Fitting a minibinder to a four-helix bundle

A surface that mixes aromatic and aliphatic side chains with charged ones poses a chemical problem: a binder has to cover greasy groups without stranding charges away from water. The target here, a four-helix bundle protein from Fulvivirga sedimenti, presented such a surface to an 85-residue minibinder. All structures and binding effects below were computed, and none was measured.

Target sequence: MIEDKSLVGIKAKEFAIAAVRVYKNELLTKKEFIMSKQFLRSSTSIGANISEATGSYSRKDFSNKISIAYKEARESLYWLDLLHETGYITQTDFKALQETLVQINKMLFAILRSTHFGKAENKSTTDY

Starting binder: MSSAAKEVMKILAKGNLDAFMKFIRESGDPDARLEELGQDPKVLKAMLEFAAKKFSKFSHSDEEKSEFLKEAIRRLAKIYRRLNQ

The predicted pose of the binder on its target:
Amino acid sequence: MIEDKSLVGIKAKEFAIAAVRVYKNELLTKKEFIMSKQFLRSSTSIGANISEATGSYSRKDFSNKISIAYKEARESLYWLDLLHETGYITQTDFKALQETLVQINKMLFAILRSTHFGKAENKSTTDY
Amino acid sequence: MSSAAKEVMKILAKGNLDAFMKFIRESGDPDARLEELGQDPKVLKAMLEFAAKKFSKFSHSDEEKSEFLKEAIRRLAKIYRRLNQ
Repeated sequence: MIEDKSLVGIKAKEFAIAAVRVYKNELLTKKEFIMSKQFLRSSTSIGANISEATGSYSRKDFSNKISIAYKEARESLYWLDLLHETGYITQTDFKALQETLVQINKMLFAILRSTHFGKAENKSTTDY
Repeated sequence: MSSAAKEVMKILAKGNLDAFMKFIRESGDPDARLEELGQDPKVLKAMLEFAAKKFSKFSHSDEEKSEFLKEAIRRLAKIYRRLNQ
């Protein structure tokens, strides 16, 4: 429920703080400004959408906010992989961020499975 | 700037993803087209910025657009890294 999502909210905040640190220490110093902008946007949006879900009006509204957070976590993983593949982020920092993000993805997916979509038939169940 | 570079810059300025996808795909070899256009640093930066913004908008909402953008961004990012080292 919301309290279980409180754990995922803590992890999302930790991820966002770590992403900002990696930006300052590795991306900014290598003058990468295009992919980094999108990475920071998606990384900080995970926790923002989880927080928005705590104030939801309905089960559908809650599920929608968590679904957005899940999409942002998946986008963050894309940027993280790409920034590492292209040599901007060290292996050590990549592994740390990736592990946290995988945990976040698993928690968000479990929440989505448990909340059931409203009467709208939704094919948003993801393949991994 | 080549004729192809001028055309893609017009498409990017209008913000039309469908037109961008069509232009790149009509070459018959999208990967080679991106590599060729990406040799011009101005065009490369514009394409990467455009594709990155569109990916954030369309990721997980349109699989064809998302997959096109993922592959385009990956290629453009590798060129970008080489040119900015």

Each round applied mutations to the incumbent, the best binder so far.

Round 1 tried Lys70Ile/Arg81Lys, and the predicted interaction lost a great deal of strength. Both positions lay in binder helix 5. Ile70 still touched target Tyr78, but Lys81 kept only the packing against target Tyr88, giving up arginine's hydrogen bonds to the target backbone at Thr86 and Gly87. That loss may have mattered, though neither mutation was isolated.

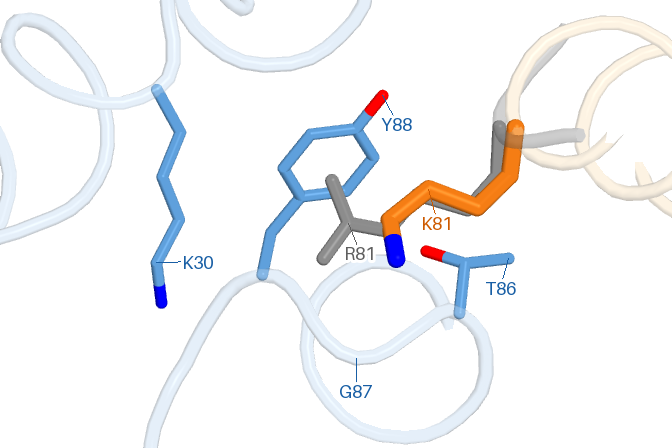
Arg81Lys near target Thr86, Gly87 and Tyr88, with the old side chain gray, the new one orange and target residues blue. Each close-up shows one of several predicted models, with close polar atoms joined by dashes; the text goes by what most predictions agree on, which may be fewer bonds.

With Ser56Ala in round 2, the binder was expected to bind less strongly. Ser56, in binder helix 4, had hydrogen-bonded to target Gln38 and Glu75, whereas alanine, lacking the hydroxyl, only grazed them. A salt bridge from binder Lys78 to target Glu85 also disappeared. In this pose, the hydroxyl seemed useful.

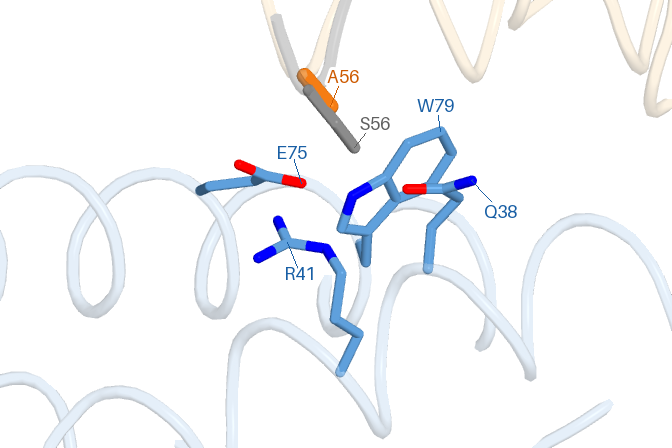
Ser56Ala beside target Gln38, Arg41, Glu75 and Trp79.

Under Ser56Ala/Arg81Lys in round 3, modelled binding was worse. The serine's hydrogen bonds and the arginine's bonds to the target backbone were lost together, with no evident replacement. The starting design remained the incumbent.

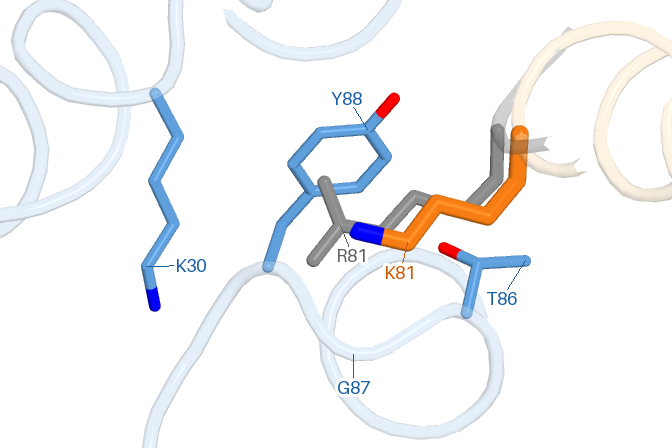
Arg81Lys with target Lys30, Thr86, Gly87 and Tyr88.

For Ile73Gly/Arg81Lys in round 4, the model reported improved binding, and both mutations were kept. Ile73 in binder helix 5 had rested on target Trp79, while glycine only brushed target Tyr78 and Leu82. Binder Lys81 this time hydrogen-bonded to the backbone of target Thr86.

The pose also shifted. In binder helix 4, Leu48 moved from target Ile34 to Trp79, which binder Phe55 had left, and binder Ala51 and Ala52 settled against target Tyr78. Removing the isoleucine's bulk plausibly let the helices reseat around these rings, although glycine was never tested alone.

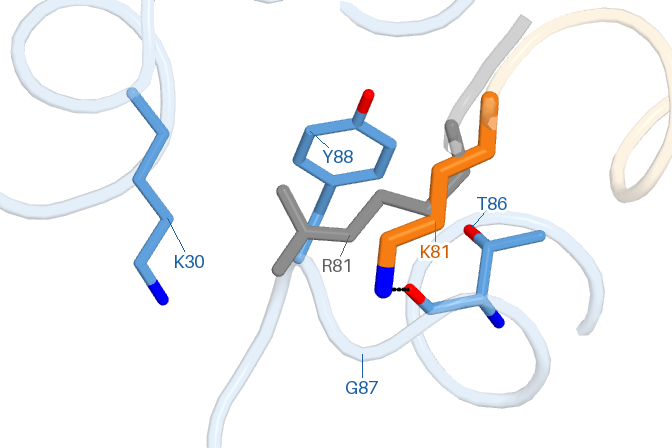
Arg81Lys and the target's Thr86, Gly87 and Tyr88.

Round 5 brought Ser56Ala/His60Pro/Lys70Ile, and in silico affinity improved over the incumbent. Ala56 kept the serine's packing on target Lys71 and Glu75 and added a backbone hydrogen bond to target Arg74. In the binder's loop, Pro60 leaned on that same arginine, where histidine had made no lasting contact. Ile70 stayed marginal.

All three were carried forward, with the credit unresolved. Proline may have steadied the loop, and the shifted serine had already lost its hydrogen bonds, which could explain why alanine was now acceptable.

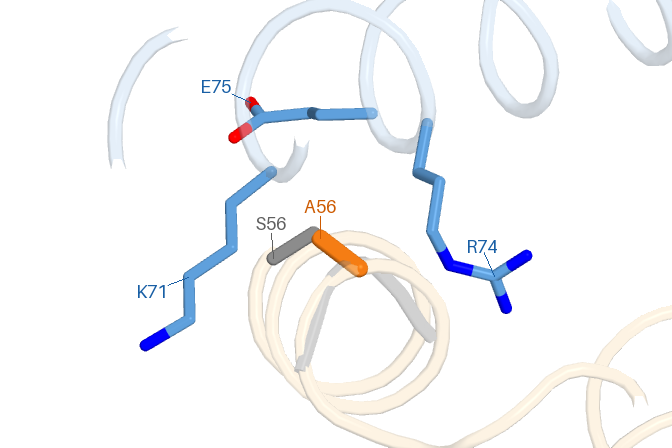
Ser56Ala beside target Lys71, Arg74 and Glu75.

Relative to the incumbent, Phe55Tyr/Leu69Gln in round 6 greatly weakened the predicted association. Tyr55 retained the contacts with target Arg74 and Tyr78, and Gln69 retained a backbone hydrogen bond to that tyrosine, but binder Pro60 came off target Arg74. These changes hardly explained so large a drop; a polar replacement for leucine may have disturbed the packing of binder helix 5.

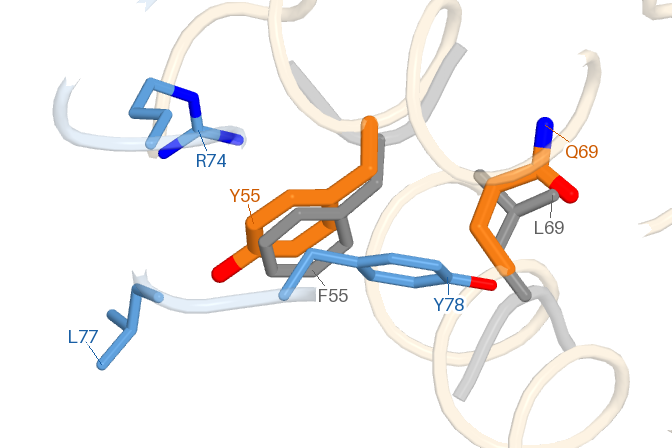
Phe55Tyr/Leu69Gln near target Arg74, Leu77 and Tyr78.

In round 7, the Tyr80Leu variant's computed interaction gained strength, making it the incumbent. This helix 5 tyrosine had hydrogen-bonded to target Glu32 and packed against it, Ile34 and Met35. Leucine kept just the nonpolar partners, suggesting that a compact hydrophobic fit mattered more here than the hydrogen bond.

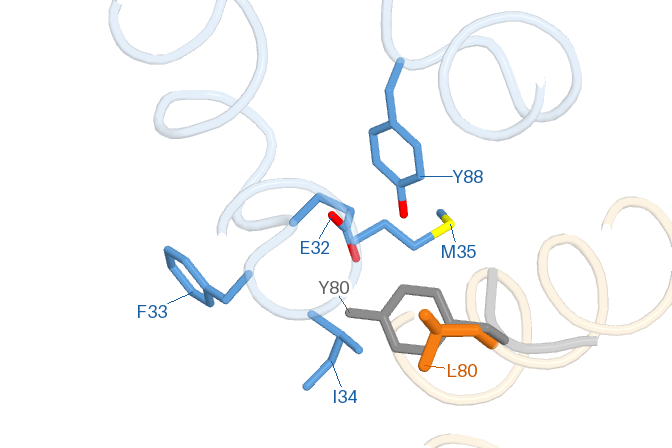
Tyr80Leu among target Glu32, Ile34 and Met35.

Given Leu48Gln in round 8, the binder was predicted to bind far less strongly. Leucine had covered target Trp79, and the variant could not be placed reliably. A polar amide was probably a poor substitute against that broad indole ring.

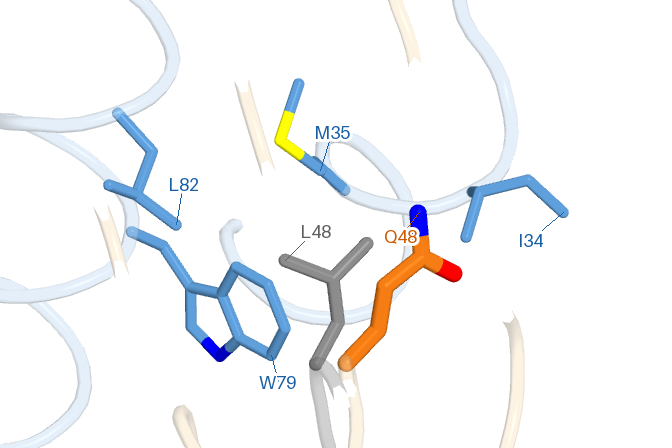
Leu48Gln overlaid on the earlier pose, near target Ile34, Met35, Trp79 and Leu82.

Under Ala77Thr in round 9, modelled binding was much worse. This helix 5 alanine had nestled against target Met35 and Leu82, and threonine traded Leu82 for target Thr86. Binder Arg74 lost its salt bridge to target Asp81, and binder Lys81 its packing on target Thr86. The branched side chain apparently needed more room than the spot offered.

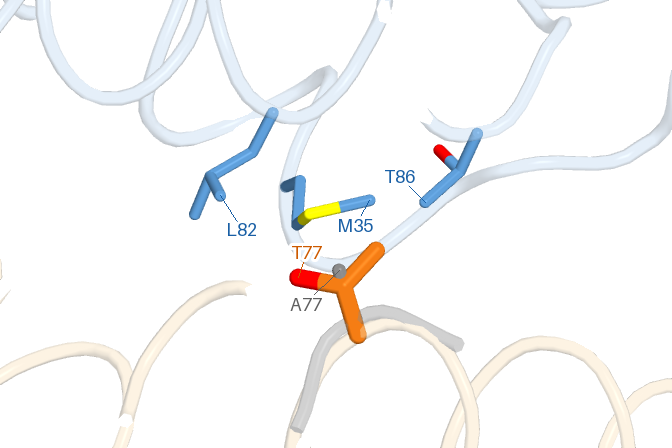
Ala77Thr with target Met35, Leu82 and Thr86.

The prediction for Leu48Trp in round 10 was severely impaired binding. Tryptophan reached beyond target Trp79 to Ile34, Met35 and Leu82, but binder Ala77 and Leu80 lost target Met35, and binder Ala51 lost target Tyr78. The large ring seemed to gain its contacts by displacing others.

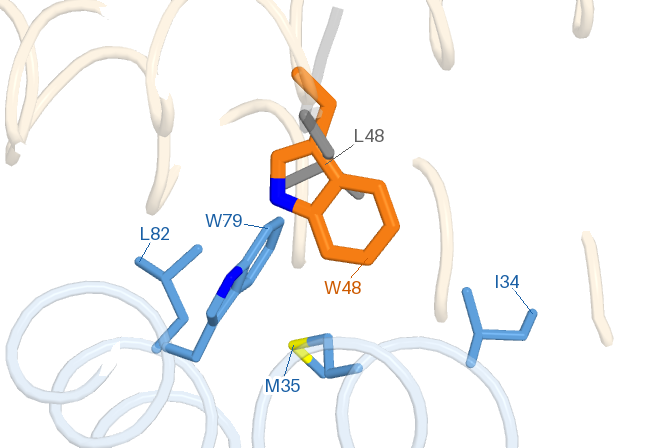
Leu48Trp among target Ile34, Met35, Trp79 and Leu82.

Round 11 tested Glu49Val, whose in silico affinity was on par with the incumbent's. Valine in helix 4 packed against target Gln38, which glutamate had only skimmed. The extra contact brought no clear benefit, and the mutation was dropped.

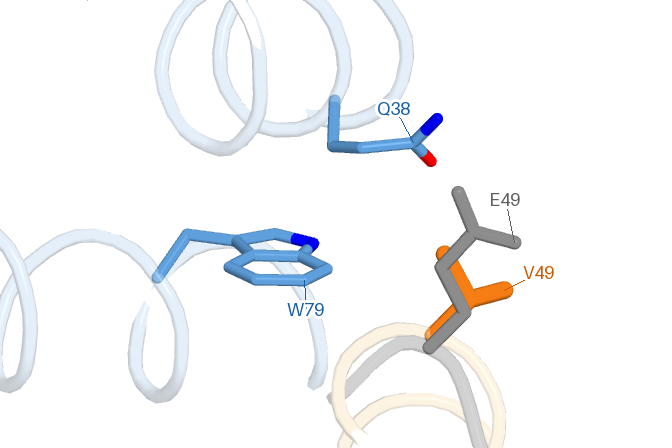
Glu49Val beside target Gln38 and Trp79.

Asp31Asn/Ser61Gln, in round 12, did not appreciably alter the predicted association and was not kept. Position 31 in binder helix 3 had no steady target contact either way, and loop position 61 lost only a faint touch on target Asp127. Binder Lys53 gained packing on target Glu75, to little effect.

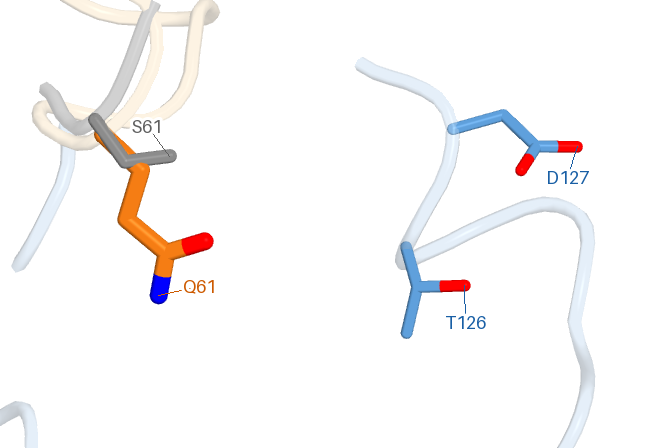
Ser61Gln near target Thr126 and Asp127.

In round 13, the Leu48His/Pro60Leu/Leu69Asp variant's modelled interaction lost much of its strength. No dependable pose emerged. The mutations put a polar ring where leucine had met target Trp79, removed the proline lying against target Arg74 and Tyr128, and introduced a charge near target Tyr78. Any of these could have contributed.

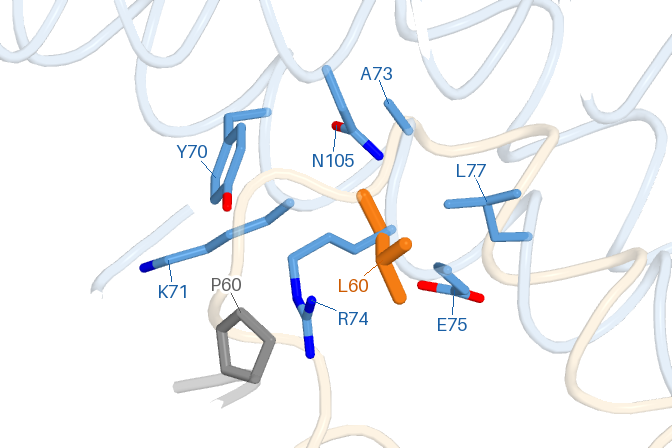
Pro60Leu overlaid on the earlier pose, near target Tyr70, Lys71 and Arg74.

With Phe55Met/Ala56Val/Ala77Asp in round 14, the binder was expected to bind far more weakly, and its placement was uncertain. Methionine removed the ring beside target Arg74 and Tyr78, valine added bulk near target Lys71 and Glu75, and aspartate brought charge to where alanine had met target Met35 and Leu82. The last fitted round 9's hint of a tight nonpolar spot, but was not isolated.

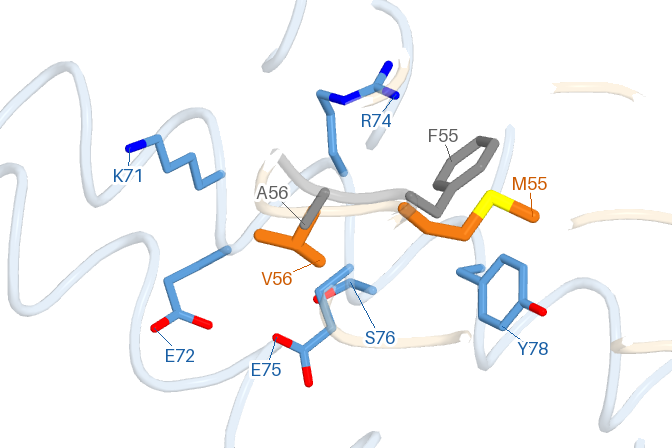
Phe55Met/Ala56Val overlaid on the earlier pose, near target Lys71, Arg74, Glu75 and Tyr78.

Under Ala51Ser/Ser59Ala/Ser61Asp in round 15, computed binding was essentially unaffected, so the incumbent stood. Ser51 still lay against target Tyr78, and the mutated loop positions remained peripheral. Binder Phe55 and Phe58 lost backbone hydrogen bonds to target Arg74, perhaps offset by a salt bridge from binder Lys78 to target Glu85.

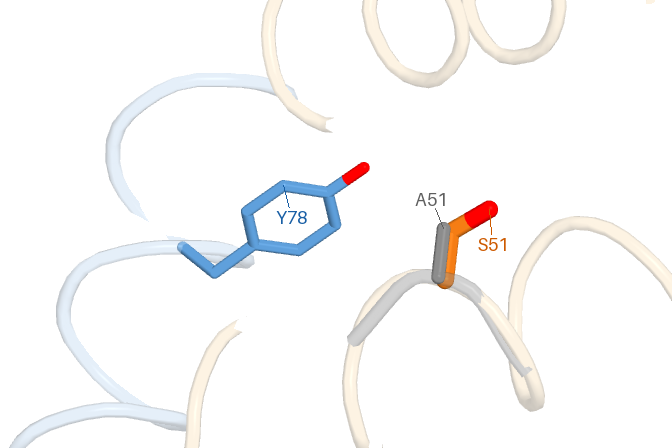
Ala51Ser beside target Tyr78.

For Phe55Tyr alone in round 16, the model returned roughly unaltered binding, and phenylalanine stayed. Tyrosine preserved the backbone hydrogen bond to target Arg74 and the packing on it and target Tyr78. This pointed to Leu69Gln, alone or in combination, as the likely trouble in round 6.

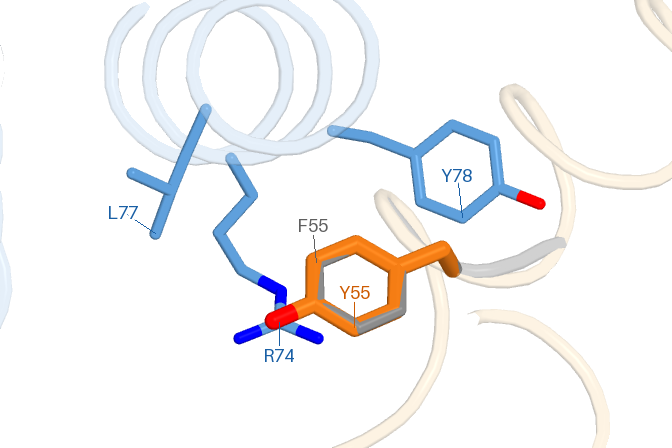
Phe55Tyr with target Arg74, Leu77 and Tyr78.

Round 17 combined Glu49Asp/Ala51Leu/Phe55His, and in silico affinity about matched the incumbent's. Asp49 hydrogen-bonded to target Gln38, Leu51 packed against target Tyr78, and His55 kept phenylalanine's contacts while adding a hydrogen bond to the backbone of target Arg74. The new bonds may only have repaid the cost of shedding water. None of these mutations was retained.

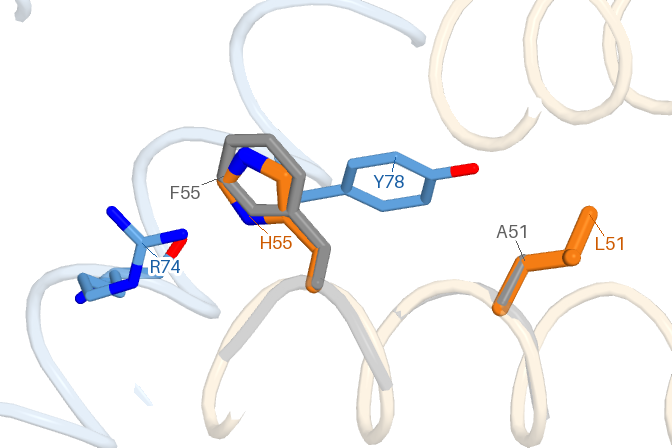
Ala51Leu/Phe55His beside target Arg74 and Tyr78.

Relative to the incumbent, Leu48Ile/Ala51Arg/Arg74Gln in round 18 sharply weakened the predicted association, leaving no trustworthy pose. The binder's own Arg74, in helix 5, had formed salt bridges with target Asp81 and Glu85, which neutral glutamine could not reproduce. Altered branching beside target Trp79 and a long cation beside target Tyr78 were also possible causes.

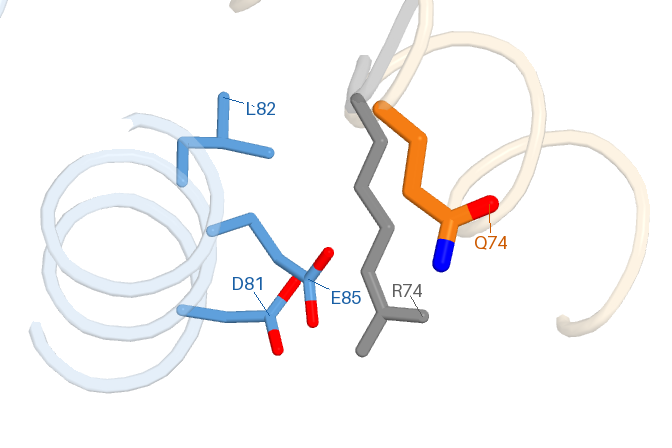
Binder Arg74Gln overlaid on the earlier pose, near target Asp81, Leu82 and Glu85.

In round 19, the Ala51Thr variant's modelled interaction kept about the incumbent's strength, and it was not adopted. Threonine maintained the packing on target Tyr78 and added a hydrogen bond to it, while binder Lys53 gained contact with target Glu75. Once more, an added hydrogen bond brought no clear gain.

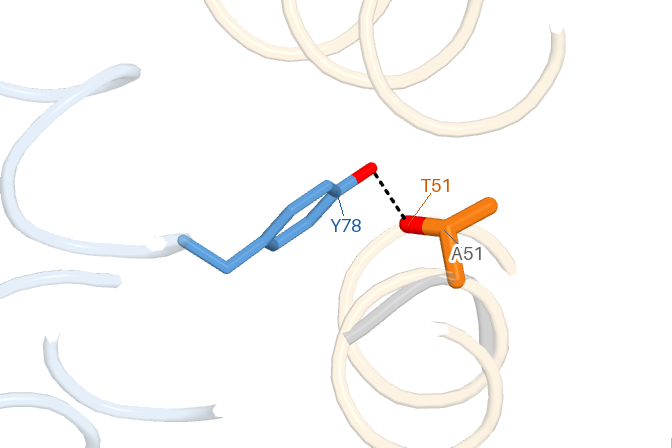
Ala51Thr beside target Tyr78.

The best design overall was the incumbent from round 7, carrying Ser56Ala/His60Pro/Lys70Ile/Ile73Gly/Tyr80Leu/Arg81Lys. Its predicted binding was far better than the starting design's, and its interface was modelled with confidence.

Final binder: MSSAAKEVMKILAKGNLDAFMKFIRESGDPDARLEELGQDPKVLKAMLEFAAKKFAKFSPSDEEKSEFLIEAGRRLAKILKRLNQ

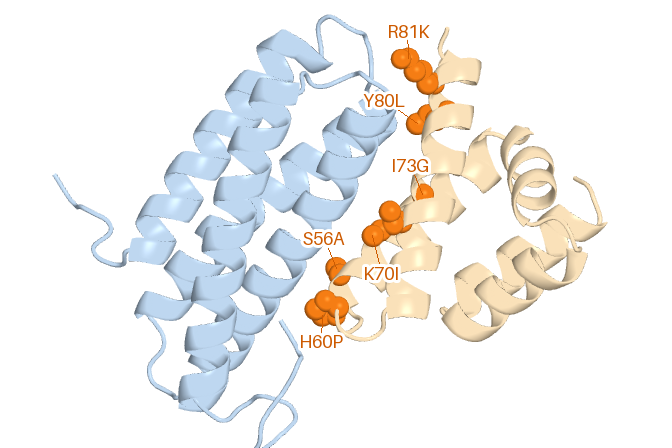
The final complex, with the target pale blue, the binder pale orange and side chains that differ from the start as orange spheres.

The predictions favored a closely fitted nonpolar center. Binder Leu48 and Ala52 covered target Trp79, Ala77 sat against target Met35 and Leu82, and Leu80 met target Ile34 and Met35. Leucine was preferred to glutamine or tryptophan at binder position 48, and alanine to threonine at 77, in a pose that arrived with Gly73 and Lys81. Beside target Tyr78 there was more freedom: binder position 55 accepted phenylalanine, tyrosine or histidine, and 51 accepted alanine, serine, threonine or leucine.

Around that center, the favored design paired binder Arg74 with target Asp81 and Glu85, set binder Lys81 against target Thr86 and Tyr88, and held target Arg74 with backbone hydrogen bonds and binder Pro60. The predictions argued against added bulk or polarity at binder positions 48 and 77 and, less directly, against a polar residue at 69 or losing the charge at 74. Extra contacts from positions 49 and 51 offered little; preserving the fit appeared to matter more.